# Side-chain replacements in a minibinder for methyltransferase type 12

The target is methyltransferase type 12 from Hyphomicrobiales.

Target sequence: MSQNQLASLSAFRQNDLESRLRLQGHWPARGTMVPSGVGRANIQGAKHDFAAAYNSRWPHAYFRAHLSLDYVIPDRAKPVFERIFADYRRVRKKARLKIIDVGCSYGINAALLRTDLNLDDLYAAYLRPSGSLSRRQEIEHRAFFRNRGLRDDIQFVGVDPSFRAVRYARVLGLLEAGIMADLETRDLTVEERRDLAGADIVISTGCVGYATERTFARVYDASATSRPWVVAFAMHPFSYDNIAMALRDFGLETRLVDRFRLRQRRFSTVRERRAILTAMTKLGMEDRLERTTGYIYASCHISAPPGELV

Starting binder sequence: MIVIELPGIRIRDLQKVIETFLDFADEVEDDTGLVVNFTAEDDSEDPSDEGTATLTLIISKPAR

Backbone model:
Amino acid sequence: MSQNQLASLSAFRQNDLESRLRLQGHWPARGTMVPSGVGRANIQGAKHDFAAAYNSRWPHAYFRAHLSLDYVIPDRAKPVFERIFADYRRVRKKARLKIIDVGCSYGINAALLRTDLNLDDLYAAYLRPSGSLSRRQEIEHRAFFRNRGLRDDIQFVGVDPSFRAVRYARVLGLLEAGIMADLETRDLTVEERRDLAGADIVISTGCVGYATERTFARVYDASATSRPWVVAFAMHPFSYDNIAMALRDFGLETRLVDRFRLRQRRFSTVRERRAILTAMTKLGMEDRLERTTGYIYASCHISAPPGELV
Amino acid sequence: MIVIELPGIRIRDLQKVIETFLDFADEVEDDTGLVVNFTAEDDSEDPSDEGTATLTLIISKPAR
Repeated sequence: MSQNQLASLSAFRQNDLESRLRLQGHWPARGTMVPSGVGRANIQGAKHDFAAAYNSRWPHAYFRAHLSLDYVIPDRAKPVFERIFADYRRVRKKARLKIIDVGCSYGINAALLRTDLNLDDLYAAYLRPSGSLSRRQEIEHRAFFRNRGLRDDIQFVGVDPSFRAVRYARVLGLLEAGIMADLETRDLTVEERRDLAGADIVISTGCVGYATERTFARVYDASATSRPWVVAFAMHPFSYDNIAMALRDFGLETRLVDRFRLRQRRFSTVRERRAILTAMTKLGMEDRLERTTGYIYASCHISAPPGELV
Repeated sequence: MIVIELPGIRIRDLQKVIETFLDFADEVEDDTGLVVNFTAEDDSEDPSDEGTATLTLIISKPAR
């Protein structure tokens, strides 16, 4: 479809959107059509560009892209999170946990941590062929999770700039609430702060680098009274230093847990491998695994109030 | 690629507006095969929830 055809179609559809917003009692929007050149949301050169797959209405493209690069960190992180959750329950004497997943995408961590599924099970469920983008797919995926049953002693609230991924995860029941926001560019609403409040643990597996201390501080502030632990994996060569400093301002100490360095995904190209290894050398980071395996690894950072980490 | 800006959305209503927009975007994608993405950005530096946001809608061809 040409740019002129796109412009004509969008003008027609804009009137429909405005009518729906008005009918529902929402304020009128003012649209401005602009020719090409809109940049993608803040994906850095050291990370693979998943933007198109990440914002698909359905998770097929997301999972296909991740499968092609052997993206494994949610599966590898599951037993690490389970150990940390057990430690938290012991330290805080809590049986039921409220987890915030920063960069939750399609609710992958919630699906893995609330069921006995592994990542291959999710690939099999989500990559099943469908001839149309229809509500039947949604019903089938919802039934898939309902038939497995979700643990009720772990509750998830997701935060992600991909509105489509968060909506999908909520519809499937993987998240009790979802914050559909790029918290690099806007603050939380009162309702969003309420949804985040009282969290026990904040986790993140794949968004450090384009989610910065700005996002993590906004999330933590909404839950600061309960003093949640923060457990985040930072894909090399991304630095966690600014996030750790922001969390220190909330009274947390951050530990790099070397034994929880986890494989994340393959390098996508020779250019990416060169860029990442060059950046790691420049930063003085240990790169033996990346150099010898063809995989990128992520470092685990755990932040908690003083005296709570063992 | 076509960009549409929807300014002046009250922060307290933002999530409901986004949910309505997602239903609309799903219909557009079903009807045309185009991809509809969007972002929301706070228009105010005030931490109050009395501010507004701009919703930026991006309509493009599917990525390869």

Every structure and effect described here comes from computational prediction, not from measurement.

## Proline in place of Asp23, isoleucine in place of Phe38

How would binding shift if the binder took on proline in place of Asp23 and isoleucine in place of Phe38? It is predicted to stay about level with the parent, the best design so far, so neither replacement is kept.

In the helix, Asp23 forms a salt bridge with target Arg167, which proline only grazes. In the second strand, isoleucine preserves the packing against target Phe163. The binder shifts and loses some other packing, but its Glu27 moves away from the like charge of target Asp16, so losses and relief may cancel.

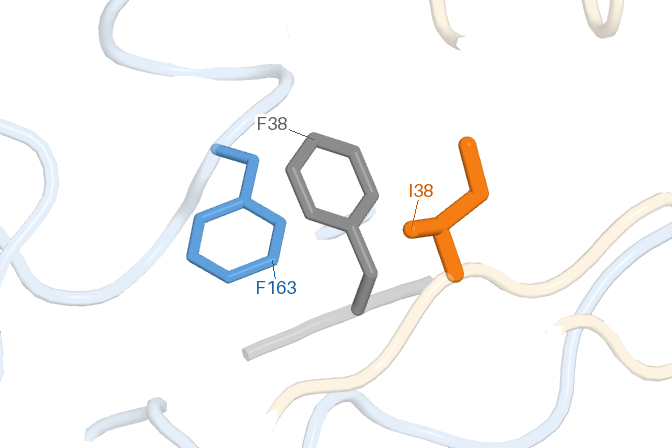
Isoleucine (orange) in place of Phe38 (gray), with target Phe163 (blue). In every panel, a dashed line is a polar contact in that particular model; a bond that most other predictions lack is treated as absent in the text.

## Leucine in place of Val36

Does leucine in place of Val36 compromise recognition of the target? Yes, predicted recognition suffers, and the parent stays.

Val36, in the second strand, hydrogen-bonds to target Arg164 through its backbone, which leucine could also do. The mutant cannot be placed reliably, so contacts offer no explanation, though β-branched valine generally suits a strand better.

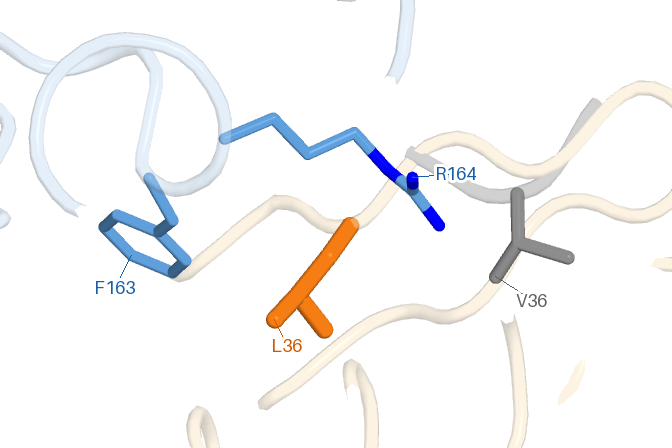
Leucine in place of Val36, overlaid on the parent's pose, with target Phe163 and Arg164.

## Aspartate in place of Pro7, glutamine in place of Phe24

Say the binder carries aspartate in place of Pro7 and glutamine in place of Phe24. Gain, loss, or no real change in binding? A predicted loss.

Pro7, in the first strand, only brushes target Pro28, whereas Phe24, in the helix, lies against target Arg13, Asp16, Leu17 and Arg20. Trading that broad ring for a polar amide is a plausible cause, but the mutant's pose is uncertain and neither replacement is tested alone.

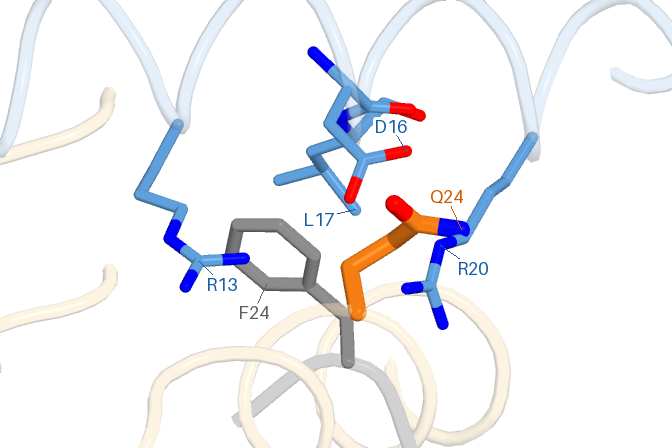
Glutamine in place of Phe24, overlaid on the parent's pose, with target Arg13, Asp16, Leu17 and Arg20.

## Glutamate in place of Asp49

How would binding shift with glutamate in place of Asp49? It is expected to weaken, so the parent stands.

This loop aspartate makes only glancing contact with target Val190. Glutamate keeps the charge and adds one methylene group, and without a dependable pose the loss goes unexplained.

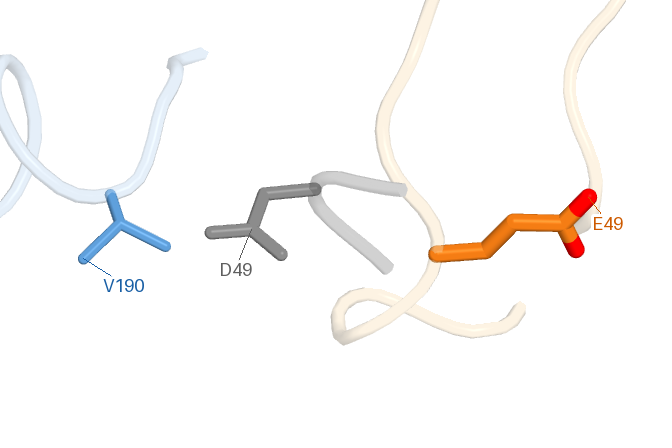
Glutamate in place of Asp49, overlaid on the parent's pose, with target Val190.

## Leucine in place of Phe21

Does leucine in place of Phe21 compromise recognition? Yes, it is computed to be poorer than the parent's.

Phe21 projects from the helix onto target Leu17. Leucine is also hydrophobic but smaller and may fill that space less well, although the mutant's own contacts remain unresolved.

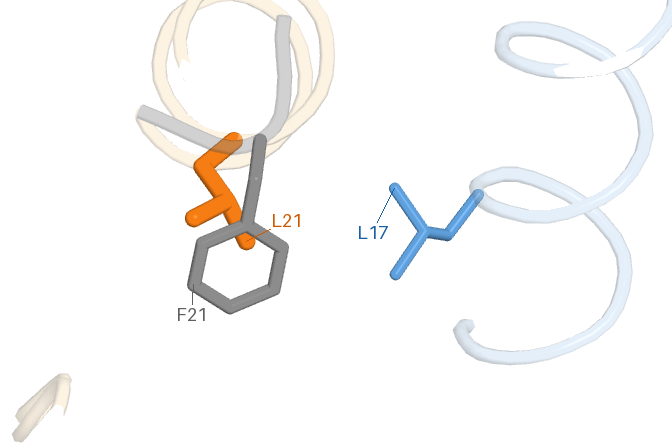
Leucine in place of Phe21, overlaid on the parent's pose, with target Leu17.

## Isoleucine in place of Asp30, valine in place of Ile58

Suppose the binder has isoleucine in place of Asp30 and valine in place of Ile58. Gain, loss, or no real change? No real change is predicted, and the parent is retained.

Isoleucine cannot reproduce the salt bridge from Asp30, in the helix, to target Arg57. Ile58, in the third strand, has no consistent target partner. The bridge may be dispensable, but the mutant's placement is too doubtful to show whether anything compensates.

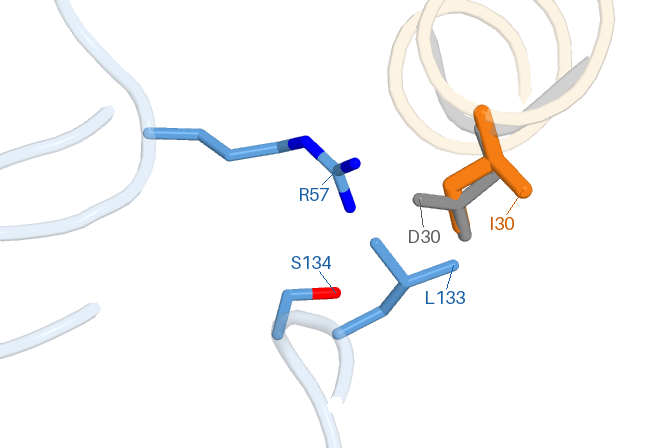
Isoleucine in place of Asp30, with target Arg57, Leu133 and Ser134.

## Tryptophan in place of Glu29

How would binding respond to tryptophan in place of Glu29? The prediction is that it weakens.

Glu29, in the helix, forms a salt bridge with target Arg164. No trustworthy pose emerges for the mutant, but a bulky neutral ring presumably suits this arginine-rich patch less well than a carboxylate.

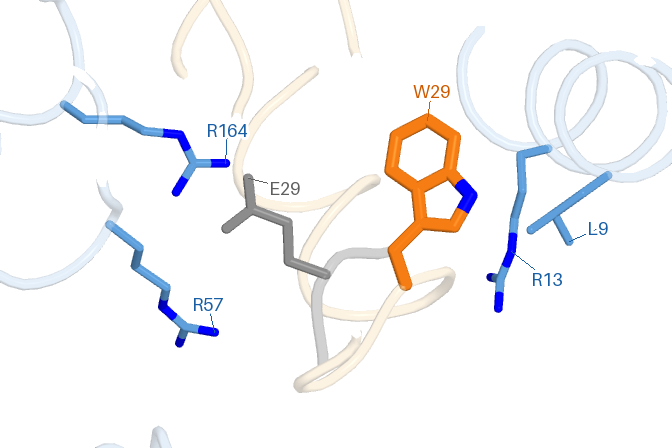
Tryptophan in place of Glu29, overlaid on the parent's pose, with target Leu9, Arg13, Arg57 and Arg164.

## Glutamine in place of Glu29, glutamate in place of Asn37

Do glutamine in place of Glu29 and glutamate in place of Asn37 compromise recognition? Yes, modelled recognition declines.

Glutamine has roughly glutamate's shape but lacks the charge that pairs with target Arg164. Asn37, in the second strand, rests against target Asn55, and its replacement adds a charge there. Both mutants that neutralize position 29 fare worse, suggesting that the acid matters, but here the pose is uncertain and Glu37 could share the blame.

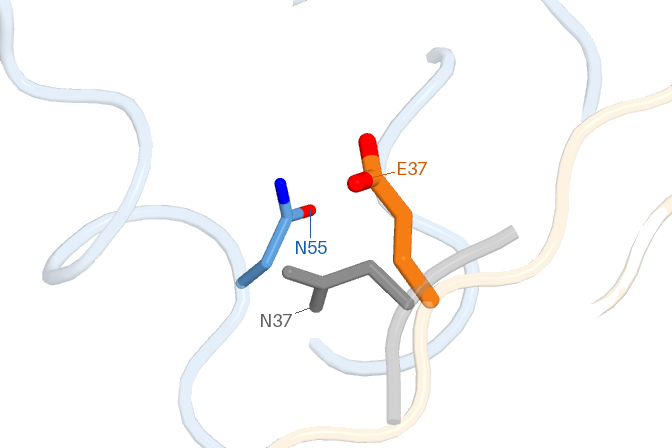
Glutamate in place of Asn37, overlaid on the parent's pose, with target Asn55.

## Leucine in place of both Phe21 and Asp42

Say the binder takes leucine in place of both Phe21 and Asp42. Gain, loss, or no real change? A large predicted gain, and this mutant becomes the parent.

In the second strand, Asp42 lies against target Arg186, while Leu42 covers both Thr185 and Arg186, perhaps matching their nonpolar portions better. The pose shifts, and binder position 21 moves from target Leu17 to target Leu21. Binder Leu6 also reaches target Leu21, and binder Gln15 gains a hydrogen bond to target Glu192, though binder Asp31 stops packing against target Arg13.

Since leucine at position 21 is unfavorable alone, Leu42 makes the difference in this pairing. Whether it would help with Phe21 still present is untested.

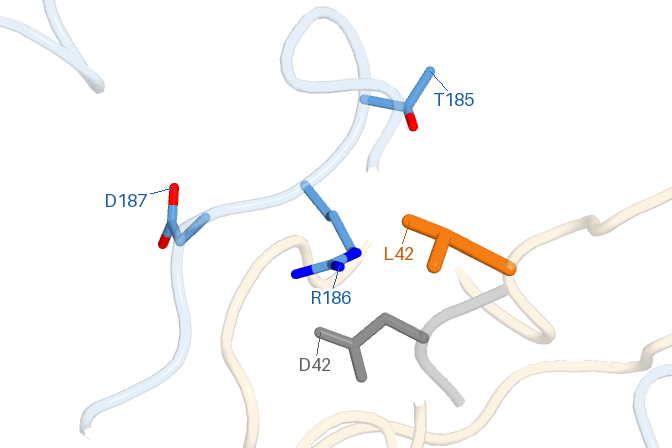
Leucine in place of Asp42, with target Thr185, Arg186 and Asp187.

## Asparagine in place of Asp43, arginine in place of Ser48

How would binding shift with asparagine in place of Asp43 and arginine in place of Ser48? It is predicted to weaken sharply.

These loop residues lightly touch target Arg40 and Asp187, respectively, and neither replacement holds a steady contact. The binder shifts, gaining a hydrogen bond to target His26 but losing helix packing against target Met180, Arg186 and Glu192. The loop may help seat the whole binder, though the two replacements' effects cannot be separated.

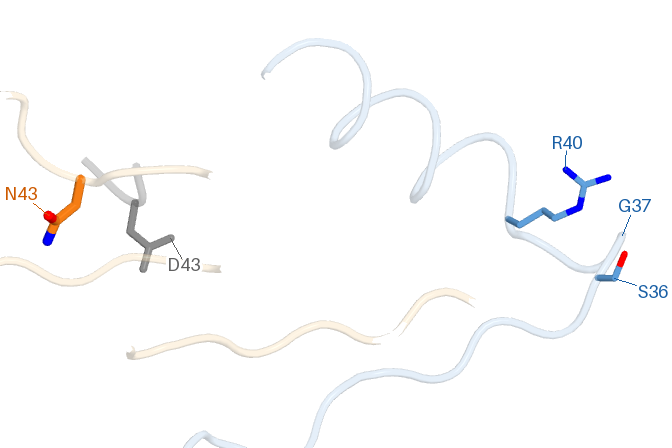
Asparagine in place of Asp43, with target Ser36, Gly37 and Arg40.

## Histidine in place of Ser48

Does histidine in place of Ser48 compromise recognition? Yes, severely, according to the prediction.

Histidine gives up serine's faint contact with target Asp187. The neighboring binder Pro47 also loses its packing against target Arg186 and Asp187 and its backbone hydrogen bond to Asp187, and new contacts with target His26 and Arg13 do not make up for it. With both larger residues at position 48 appearing in much poorer mutants, small serine may be preserving the loop's shape.

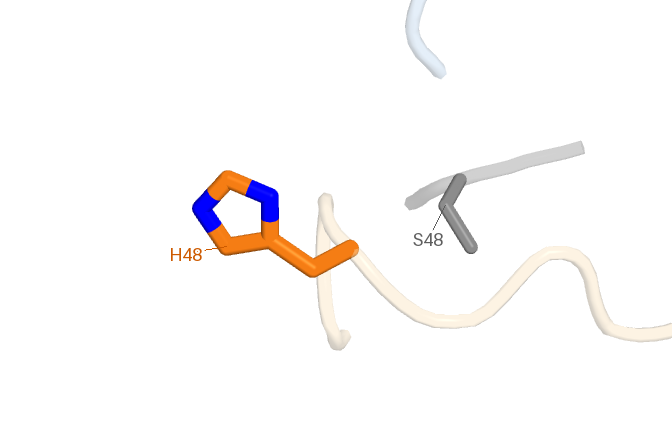
Histidine in place of Ser48, with the parent overlaid on the mutant's pose and no target residue near enough to draw.

## Tryptophan in place of Leu14, aspartate in place of Thr56

Suppose the binder carries tryptophan in place of Leu14 and aspartate in place of Thr56. Gain, loss, or no real change? A large computed loss.

Leu14, in the helix, sits against target Arg186, whereas tryptophan merely skims that residue and Phe163. Position 56, in the third strand, has no stable target contact either way. The pose shifts, adding contacts with target Thr189 and Phe163 but pulling binder Ile2 and Ile4 off target Leu6, Ser10 and Gln14. Tryptophan's bulk, aspartate's poor fit in strands, or both could be responsible.

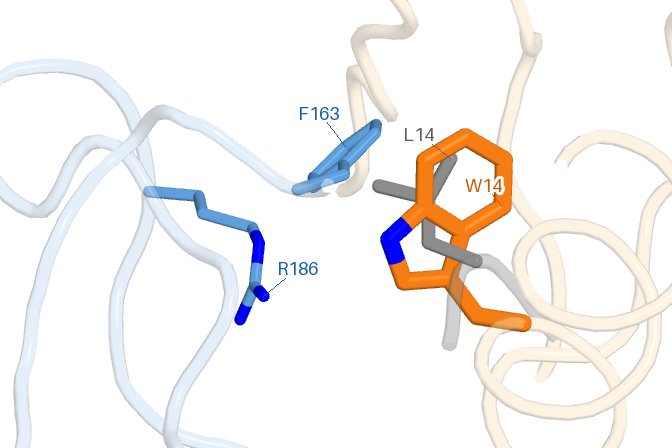
Tryptophan in place of Leu14, with target Phe163 and Arg186.

## Glutamate in place of Asp49, alongside Leu21 and Leu42

How would binding shift if the current parent took on glutamate in place of Asp49? It is expected to strengthen, and this mutant becomes the parent.

In the two-leucine design, Asp49 already lies against target Thr189. Glutamate keeps that contact and adds a hydrogen bond to the backbone of target Val190, while binder Asp31 regains its packing against target Arg13. The same replacement hurts the starting design, so the extra reach probably pays only when the loop is suitably positioned.

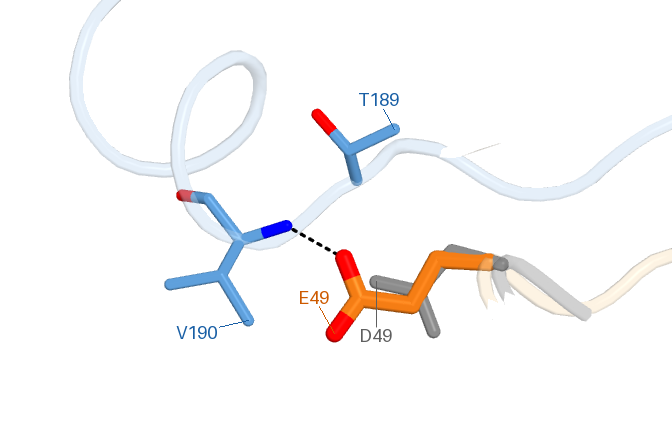
Glutamate in place of Asp49, with target Thr189 and Val190.

## Arginine in place of Ile11

Does arginine in place of Ile11 compromise recognition? Yes, predicted recognition falls steeply.

In the parent, Ile11 at the start of the helix leans on target Arg186. Arginine would put one positive charge beside another, so repulsion is a reasonable guess, with no reliable pose to confirm it.

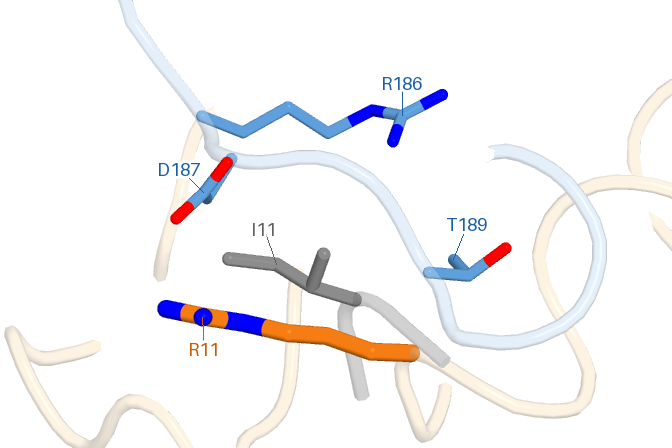
Arginine in place of Ile11, with target Arg186, Asp187 and Thr189.

## Lysine in place of Ala40

Say the binder has lysine in place of Ala40. Gain, loss, or no real change? A large predicted loss.

Ala40, in the second strand, just reaches target Phe163. The mutant's placement is uncertain, but a long, charged side chain may be hard to accommodate beside that hydrophobic ring.

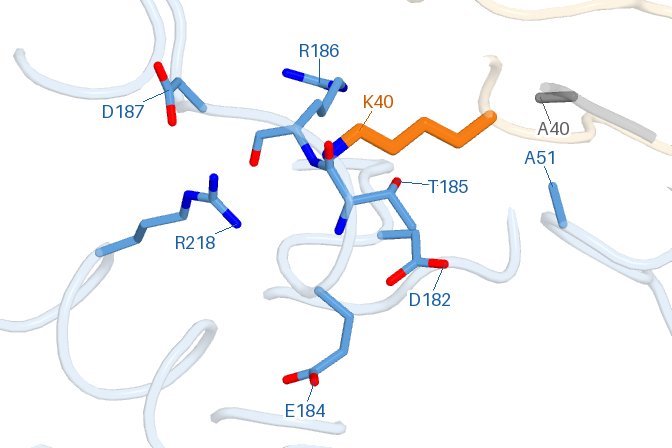
Lysine in place of Ala40, overlaid on the parent's pose, with target Ala51, Asp182, Glu184, Thr185, Arg186, Asp187 and Arg218.

## What the predictions favor

The best design has leucine in place of Phe21, leucine in place of Asp42 and glutamate in place of Asp49. It is predicted to bind far better than the start, and its interface is modelled with confidence.

Final binder sequence: MIVIELPGIRIRDLQKVIETLLDFADEVEDDTGLVVNFTAELDSEDPSEEGTATLTLIISKPAR

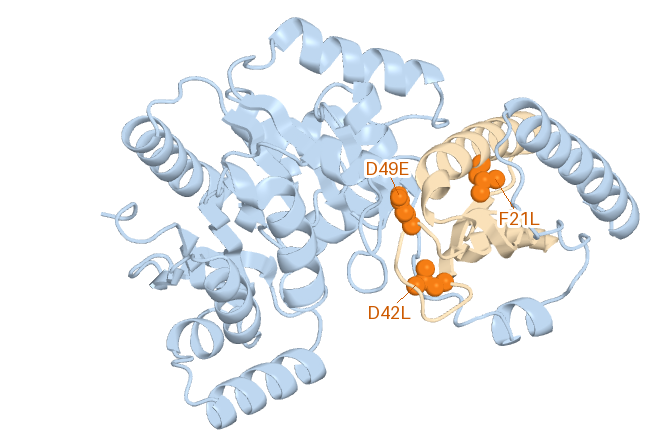
The final complex, with the target pale blue, the binder pale orange and the side chains that differ from the start as orange spheres.

The predictions favor a binder helix that combines hydrophobic packing with acidic side chains. Binder Ile18 and Leu22 cover target Phe163 and Met180, while binder Leu21 and Phe24 meet target Leu17 in the final pose. Binder Glu19, Asp26 and Glu29 pair with the cluster of target Arg57, Arg164, Arg167 and Arg170, whereas the acids at positions 23 and 30 seem more expendable. The strands add nonpolar contacts through positions 2, 4 and 38.

Along target Thr185 to Val190, the favored binder offers medium-sized aliphatic side chains at positions 11, 14 and 42, and a loop bearing Pro47, a small Ser48 and Glu49. Context matters, since binder Leu21 and Glu49 are each unfavorable alone in the starting design. The predictions argue against positive charge at positions 11 and 40, bulk at 48 and leucine at 36, and more tentatively against bulk at 14 or losing the ring at 24 or the acid at 29.